# Substitutions in a minibinder against a DUF2795 protein

The target is a DUF2795 domain-containing protein, and the sequence used may be a single domain of it. Its binding site spans helices and loops, with hydrophobic side chains lying among acidic ones.

Target sequence: MTESAIPGESIDLQIADVLSGVTYPLNKDALVDAAREAGASNEVLSMLDGLPEQDYADIESVTKLIGSNFGPGLGI

Starting binder, 71 residues: SLSEEEKKEIAYRIMMMLYEIVKRRVKNPSVVRIFERIVNKVMRKKVSYKNLKIIVLILMRIAIRLLRAQQ

Folding the sequences together gives this model.
């Protein structure tokens, strides 16, 4: 029984959970593996598996390719 | 202008404020636990400011969506 099923509009939460828990740089396959270990949904796994096969130096390099849900040029 | 360390401190404070709001307002305990897990990971790791600000913005977006979904 997986604890990974998160209802509703929680895809962003699952992605944040994965991306906050990995060490950069890493490649796509490592991201997918980390997401699988975190119990991410099939939708999240599919999104990450669809990323270009390259090394990702930081969280921004990943979020830019996942799409506009996170928005470009985030500043605080 | 603020130093990178001062910006990180502000970002951490924003994250903790979001976490307190989520703990107080979000009804689904599974969602709160995952939000808490993310916050704890960020607090344990030496996260660069570059990554921290993106994490905080993502958490802010998530918190807003969660609160809207409960209305």
């Amino acid at each position: 029984m997986t604890e990974s099923a998160i209802p509703g509009e929680s895809i962003d939460l699952q992605i944040a959970d994965v991306l906050s828990g990995v060490t950069y740089p890493l490649n796509k396959d490592a991201l997918v593996d980390a997401a699988r270990e975190a119990g991410a949904s099939n939708e999240v796994l599919s999104m990450l598996d669809g990323l270009p096969e390259q090394d990702y130096a930081d969280i921004e390099s990943v979020t830019k390719l996942i799409g506009s849900n996170f928005g470009p040029g985030l500043g605080i | 202008s603020l130093s990178e360390e001062e910006k990180k401190e502000i970002a951490y404070r924003i994250m903790m404020m979001l976490y307190e709001i989520v703990k107080r307002r979000v009804k689904n305990p599974s969602v709160v636990r995952i939000f808490e897990r993310i916050v704890n990971k960020v607090m344990r790791k030496k996260v660069s400011y570059k990554n921290l600000k993106i994490i905080v913005l993502i958490l802010m977006r998530i918190a807003i969506r969660l609160l809207r979904a409960q209305q």

The binder faces the site with helix 2, helix 3 and the loop between them. Helix 2 lies against target L13, A16 and D17, while helix 3 runs from target D58 and I59 toward target D12. All structures and effects described here come from computation, not experiment. Each variant is built on the best design so far and compared with it.

## I14E/I38K

Binder I14, in helix 1, only grazes target I76, while I38 in helix 2 rests against target A16 and D17. Making both charged brings a large predicted loss, and the model finds no reliable binding arrangement. Burying lysine at a hydrophobic contact may be costly even beside an aspartate, although I14E could also contribute.

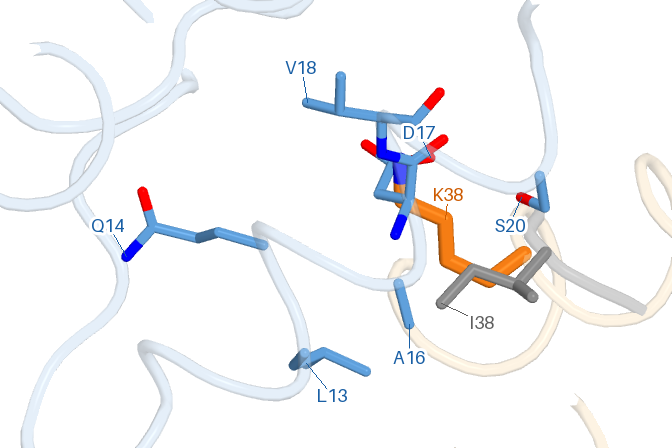
I38K overlaid on the earlier pose near target L13, A16 and D17, with the old side chain gray, the new one orange and target residues blue. These views use one predicted model apiece and draw its polar contacts as dashes; a bond that most other predictions lack is treated as absent in the text.

## I55F/R65D

In binder helix 3, I55 sits against target S20 and I59, and R65 forms a salt bridge with target D12. The variant is a much poorer predicted binder, with no dependable pose. Aspartate would likely repel target D12, and phenylalanine may crowd its neighbors, but the two effects cannot be separated.

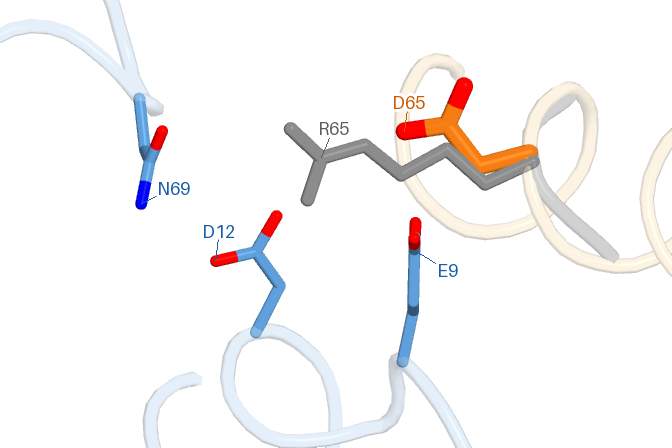
R65D overlaid on the earlier pose, with target E9, D12 and N69.

## S30R/V47K

Neither S30 in binder helix 2 nor V47 in the loop touches the target consistently. Making both basic gives a predicted gain, and both substitutions are carried forward.

The binder shifts: K47 hydrogen-bonds to the backbone of target S20, and R30 brushes target E3 and S4. Binder K45 gains a hydrogen bond to the backbone of target G21 and binder K50 a salt bridge with target E60, while some packing against target D58 and L74 is lost. Long, positive side chains plausibly suit this acidic surface and can reach backbone oxygens that short ones cannot.

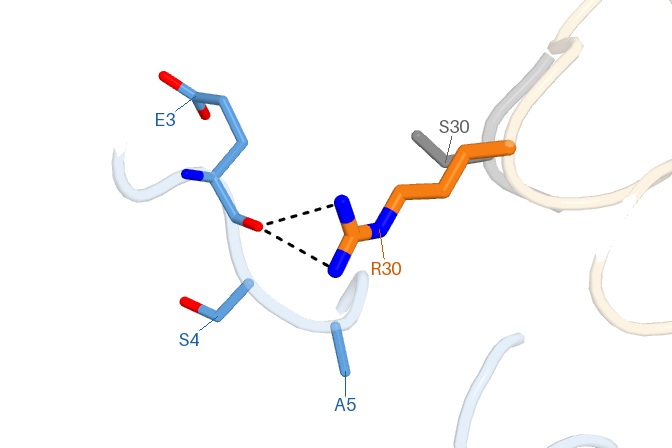
S30R beside target E3, S4 and A5.

## I54T

Binder I54, in helix 3, lies against target I59. With threonine here the design is more likely to bind, by the model, and becomes the best design so far.

T54 touches both target I59 and E60. Binder K50 and N51 settle against target D58, although the hydrogen bond from binder K45 to target G21 is lost. Threonine keeps a methyl group for packing while being smaller and more polar, which may suit this boundary between hydrophobic and acidic residues.

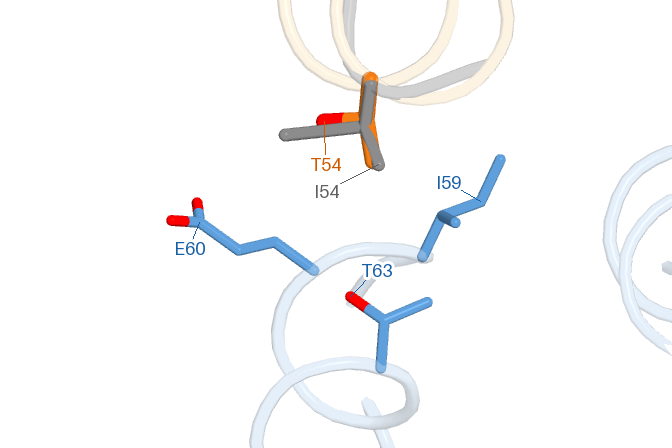
I54T with target I59, E60 and T63.

## I34L/N51D

Binder I34, in helix 2, contacts target L13 and D17. In helix 3, N51 lies against target D58 and I59 and hydrogen-bonds to the latter's backbone. Predicted binding is essentially unchanged, and the pair is not kept.

L34 retains its contacts and adds target Q14, and D51 preserves the backbone hydrogen bond. Both replacements are close in size to the originals, which probably explains the tolerance.

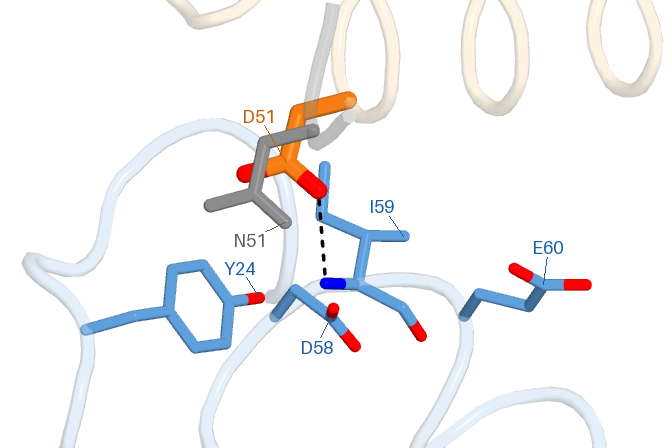
N51D among target Y24, D58, I59 and E60.

## I34F/T54I

This variant puts a ring at binder I34, which touches target L13 and D17, and restores isoleucine at T54, which touches target I59 and E60. The result is a large predicted loss.

The pose moves and F34 additionally reaches target I6 and Q14, but binder positions 50 and 54 both lose contact with target E60. Undoing the favorable threonine probably accounts for some of the loss, and the ring may help displace the binder. Touching more residues does not guarantee a better fit.

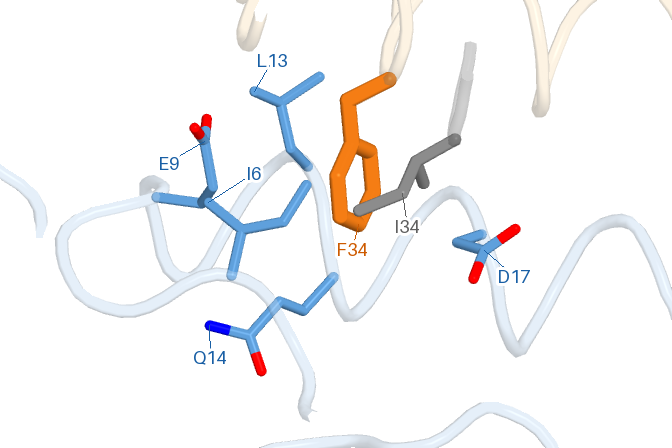
I34F with target I6, L13, Q14 and D17.

## I34L/R61A

Binder I34 rests on target L13 and D17, and R61 in helix 3 hydrogen-bonds to the backbone of target S68. With leucine and alanine in their places, the model rates binding far less likely and cannot place the binder reliably. Since I34L is tolerated alongside N51D, suspicion falls on losing the arginine's hydrogen bond and charge, though R61A is not tested alone.

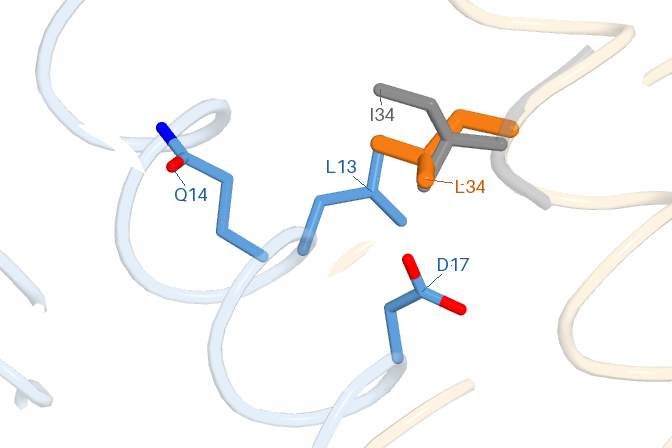
I34L overlaid on the earlier pose, with target L13, Q14 and D17.

## T54W

Tryptophan replaces binder T54, which sits against target I59 and E60. This single substitution makes a much poorer predicted binder, and no convincing complex emerges. Threonine outperforms isoleucine here and tryptophan fares badly, suggesting that space is limited.

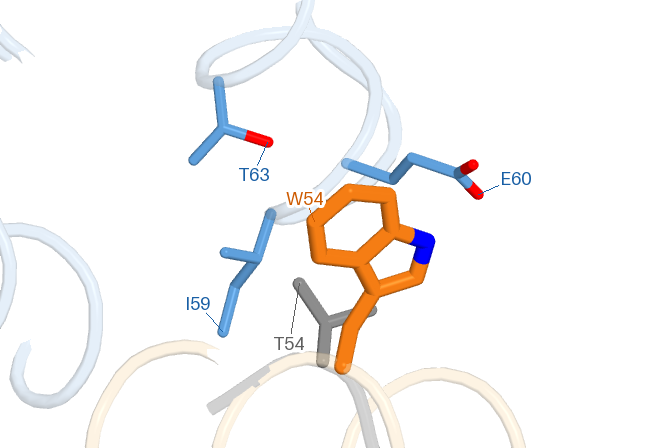
T54W overlaid on the earlier pose, with target I59, E60 and T63.

## R37S/I58F

Binder R37, in helix 2, forms a salt bridge with target D17, and binder I58, in helix 3, contacts target F70. A large predicted loss follows, leaving the pose uncertain. Serine cannot replace the charge pair, and phenylalanine may be too bulky, so either could be responsible.

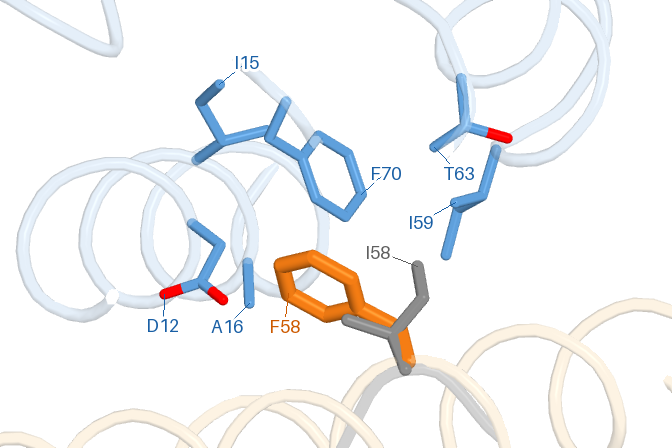
I58F overlaid on the earlier pose, with target D12, A16, T63 and F70.

## I62F/L66F

Toward the end of binder helix 3, I62 contacts target D12 and L13, and L66 contacts target E9. Two phenylalanines leave predicted binding about level, so neither is adopted.

Both rings keep the old contacts, F62 adds target S10, and binder R61 gains a salt bridge with target D12. This end of the interface appears to have room for larger hydrophobic groups, though the added contacts bring no evident benefit.

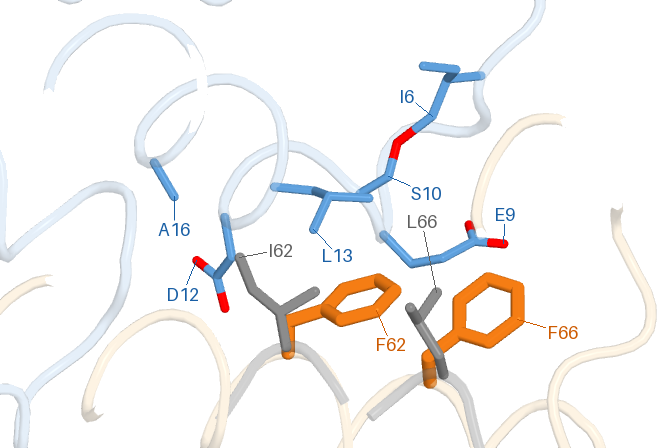
I62F/L66F with target E9, S10, D12 and L13.

## F35Y/I58R

Binder F35, in helix 2, makes only glancing contact with target L13, while binder I58 lies against target F70. By the model, this variant is much less likely to bind, and it has no trustworthy pose. Arginine may bury a charge in hydrophobic surroundings, and the tyrosine hydroxyl could disturb the binder's own packing.

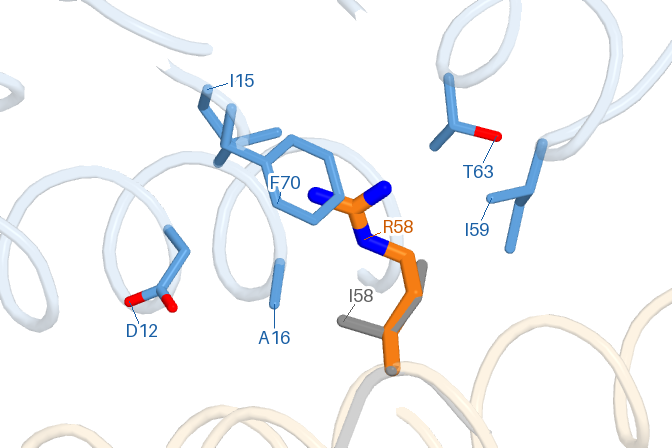
I58R overlaid on the earlier pose, with target D12, I15, I59 and F70.

## R37Y/I58Y

Tyrosines replace binder R37, the salt-bridge partner of target D17, and binder I58, the neighbor of target F70. The predicted loss is large, and the model settles on no clear arrangement. As in R37S/I58F, a lost charge pair coincides with a ring at position 58, so the cause remains ambiguous.

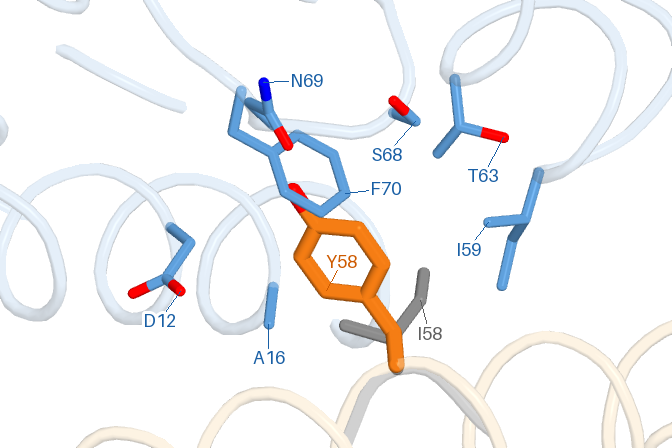
I58Y overlaid on the earlier pose, with target T63, S68, N69 and F70.

## F35Q/R65F

Binder F35 grazes target L13, while R65 touches target E9 and pairs with target D12. Replacing them yields a far poorer predicted binder.

The pose changes, and neither new residue holds a steady target contact. Losing the salt bridge may release the end of helix 3, while glutamine at position 35 may weaken the binder's hydrophobic core.

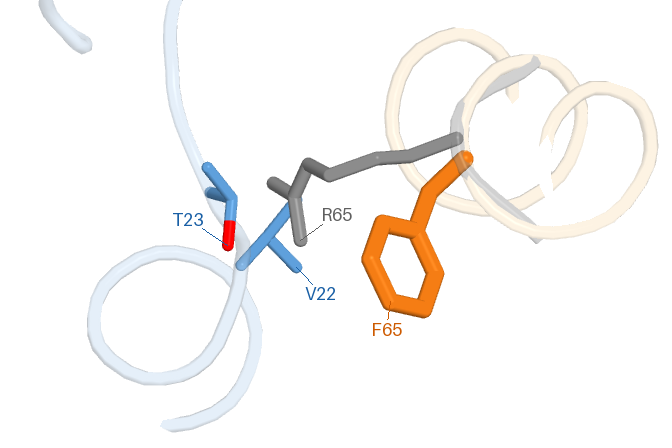
R65F with target V22 and T23, the old binder overlaid on the new pose.

## R61L/R65P

Two arginines in binder helix 3 change: R61, which hydrogen-bonds to the backbone of target S68, and R65, which contacts target E9 and D12. Binding becomes much less likely in the model.

The binder moves so that L61 meets target L51 and Y56, P65 has no stable partner, and binder K50 loses its salt bridge with target E60. Likely causes are the removal of two polar anchors and proline's tendency to disrupt a helix.

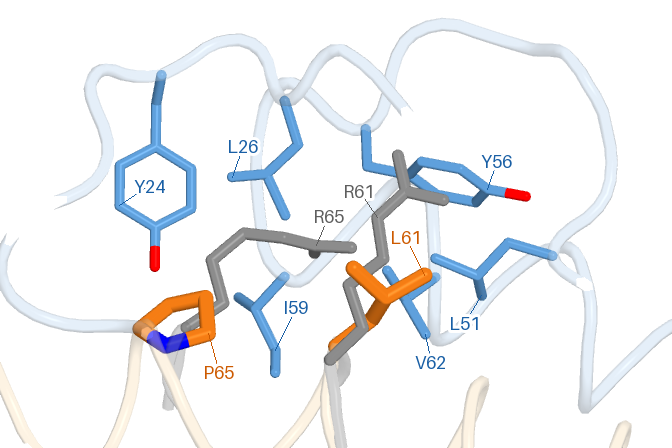
R61L/R65P with target Y24, L51 and Y56, the old binder overlaid on the new pose.

## I62Y

Tyrosine replaces binder I62, which rests against target D12 and L13. The variant is a poorer predicted binder.

Y62 keeps target L13 and reaches target S10 but loses target D12. Phenylalanine is tolerated here, at least alongside L66F, so the hydroxyl is a more likely problem than the ring.

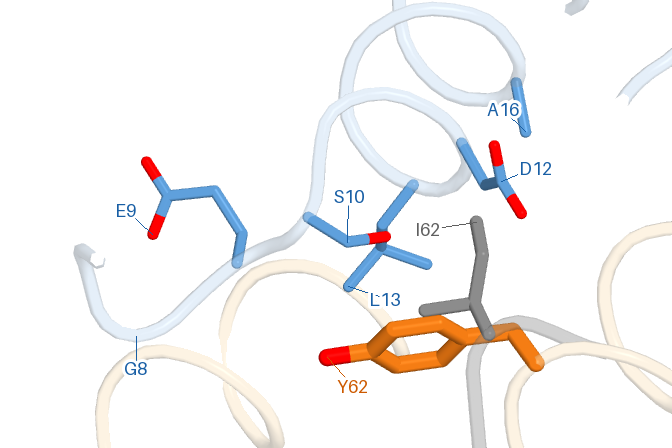
I62Y with target S10, D12 and L13.

## I38M/A69R

Binder I38 nestles against target L13, A16 and D17, while A69, near the end of helix 3, just reaches target E9. Together the substitutions produce a predicted loss.

M38 keeps those contacts and adds target S20, R69 finds no steady partner, and binder K50 loses its packing against target D58. The contacts do not clearly explain the result, though flexible methionine may fit less snugly than branched isoleucine.

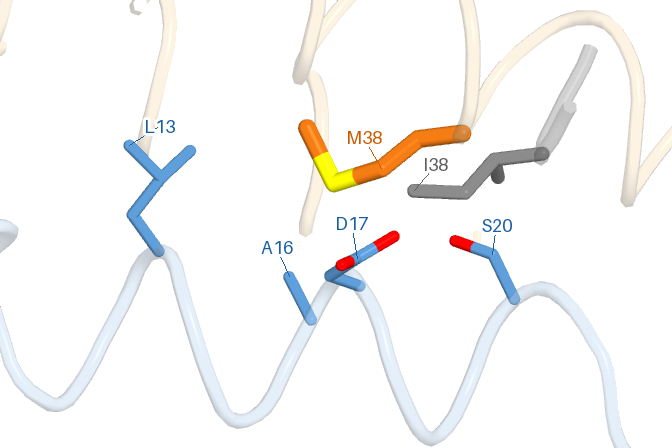
I38M with target L13, A16, D17 and S20.

## K41P/N51Q

Binder K41, in helix 2, forms a salt bridge and a backbone hydrogen bond with target D17 and touches target G21. Binder N51 contacts target D58 and I59, bonding to the latter's backbone. The variant shows a large predicted loss and lacks a reliable pose. Proline cannot make lysine's polar contacts and probably distorts the helix, while the longer glutamine may misalign a hydrogen bond.

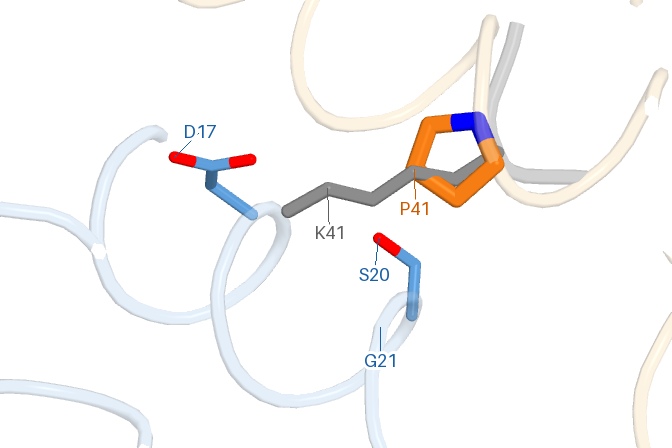
K41P overlaid on the earlier pose, with target D17, S20 and G21.

## V42S/I55L

Binder V42, in helix 2, lightly touches target S20, and I55, in helix 3, contacts target A16 and S20. This variant is a better predicted binder, and both substitutions are kept.

S42 remains a marginal contact, while L55 trades target A16 for I59 and keeps target S20. Binder K47 now also rests against target S20, though binder K50 loses its packing against target E60. Leucine's different branching may fit this hydrophobic patch better, but a contribution from serine cannot be excluded.

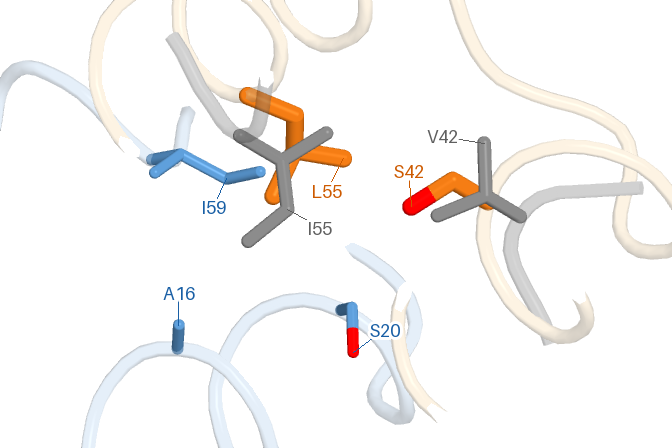
V42S/I55L with target A16, S20 and I59.

## I62P

Proline replaces binder I62, within helix 3 and against target D12 and L13. The model makes this design far less likely to bind.

P62 touches the same residues, and although binder V31 loses target L13, contacts alone explain little. Proline lacks the backbone NH needed for helical hydrogen bonding, so strain in helix 3 is the probable cause.

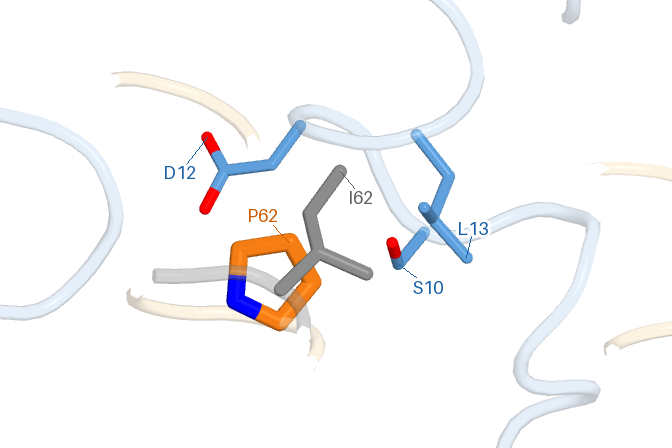
I62P with target S10, D12 and L13, the old binder overlaid on the new pose.

## S30R/V42S/V47K/I54T/I55L combined

The best design overall carries these five substitutions. It is a far better predicted binder than the starting design, and its interface is modelled with confidence.

Final sequence: SLSEEEKKEIAYRIMMMLYEIVKRRVKNPRVVRIFERIVNKSMRKKKSYKNLKTLVLILMRIAIRLLRAQQ

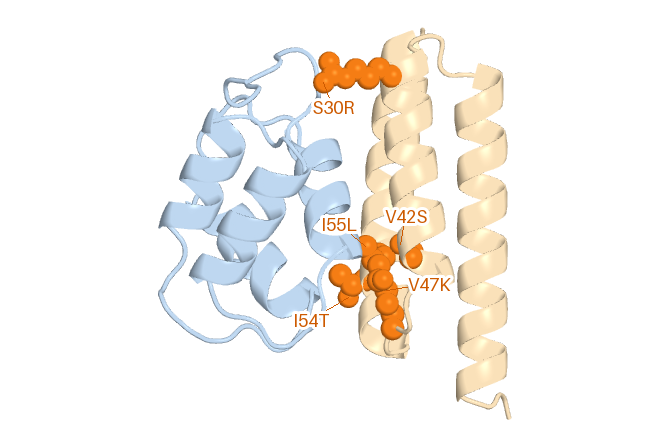
The final complex, with the target pale blue, the binder pale orange and side chains that differ from the start as orange spheres.

## What this target wants from a binder

The predictions favor a center of medium-sized aliphatic side chains. Binder V31, I34, I38 and I62 gather around target L13, and L55 meets target S20 and I59. Beside them, position 54 does best with small, polar threonine, and N51 supplies a short side chain that bonds to the backbone of target I59.

Around this center, the predictions favor positive side chains with partners in reach. Binder R30 pairs with target E9, binder R37 and K41 with target D17, binder K50 with target D58 and E60, and binder R65 with target D12. The loop lysines K45 and K47 bond to the target backbone at G21 and S20.

The clearest things to avoid are tryptophan at binder position 54 and proline or tyrosine at 62, each a predicted loss on its own. Paired substitutions also argue, less directly, against removing the basic residues at 37, 41, 61 and 65, placing a charge at 38 or 58, enlarging 55 or 58 to a ring, and putting proline elsewhere in the contact helices.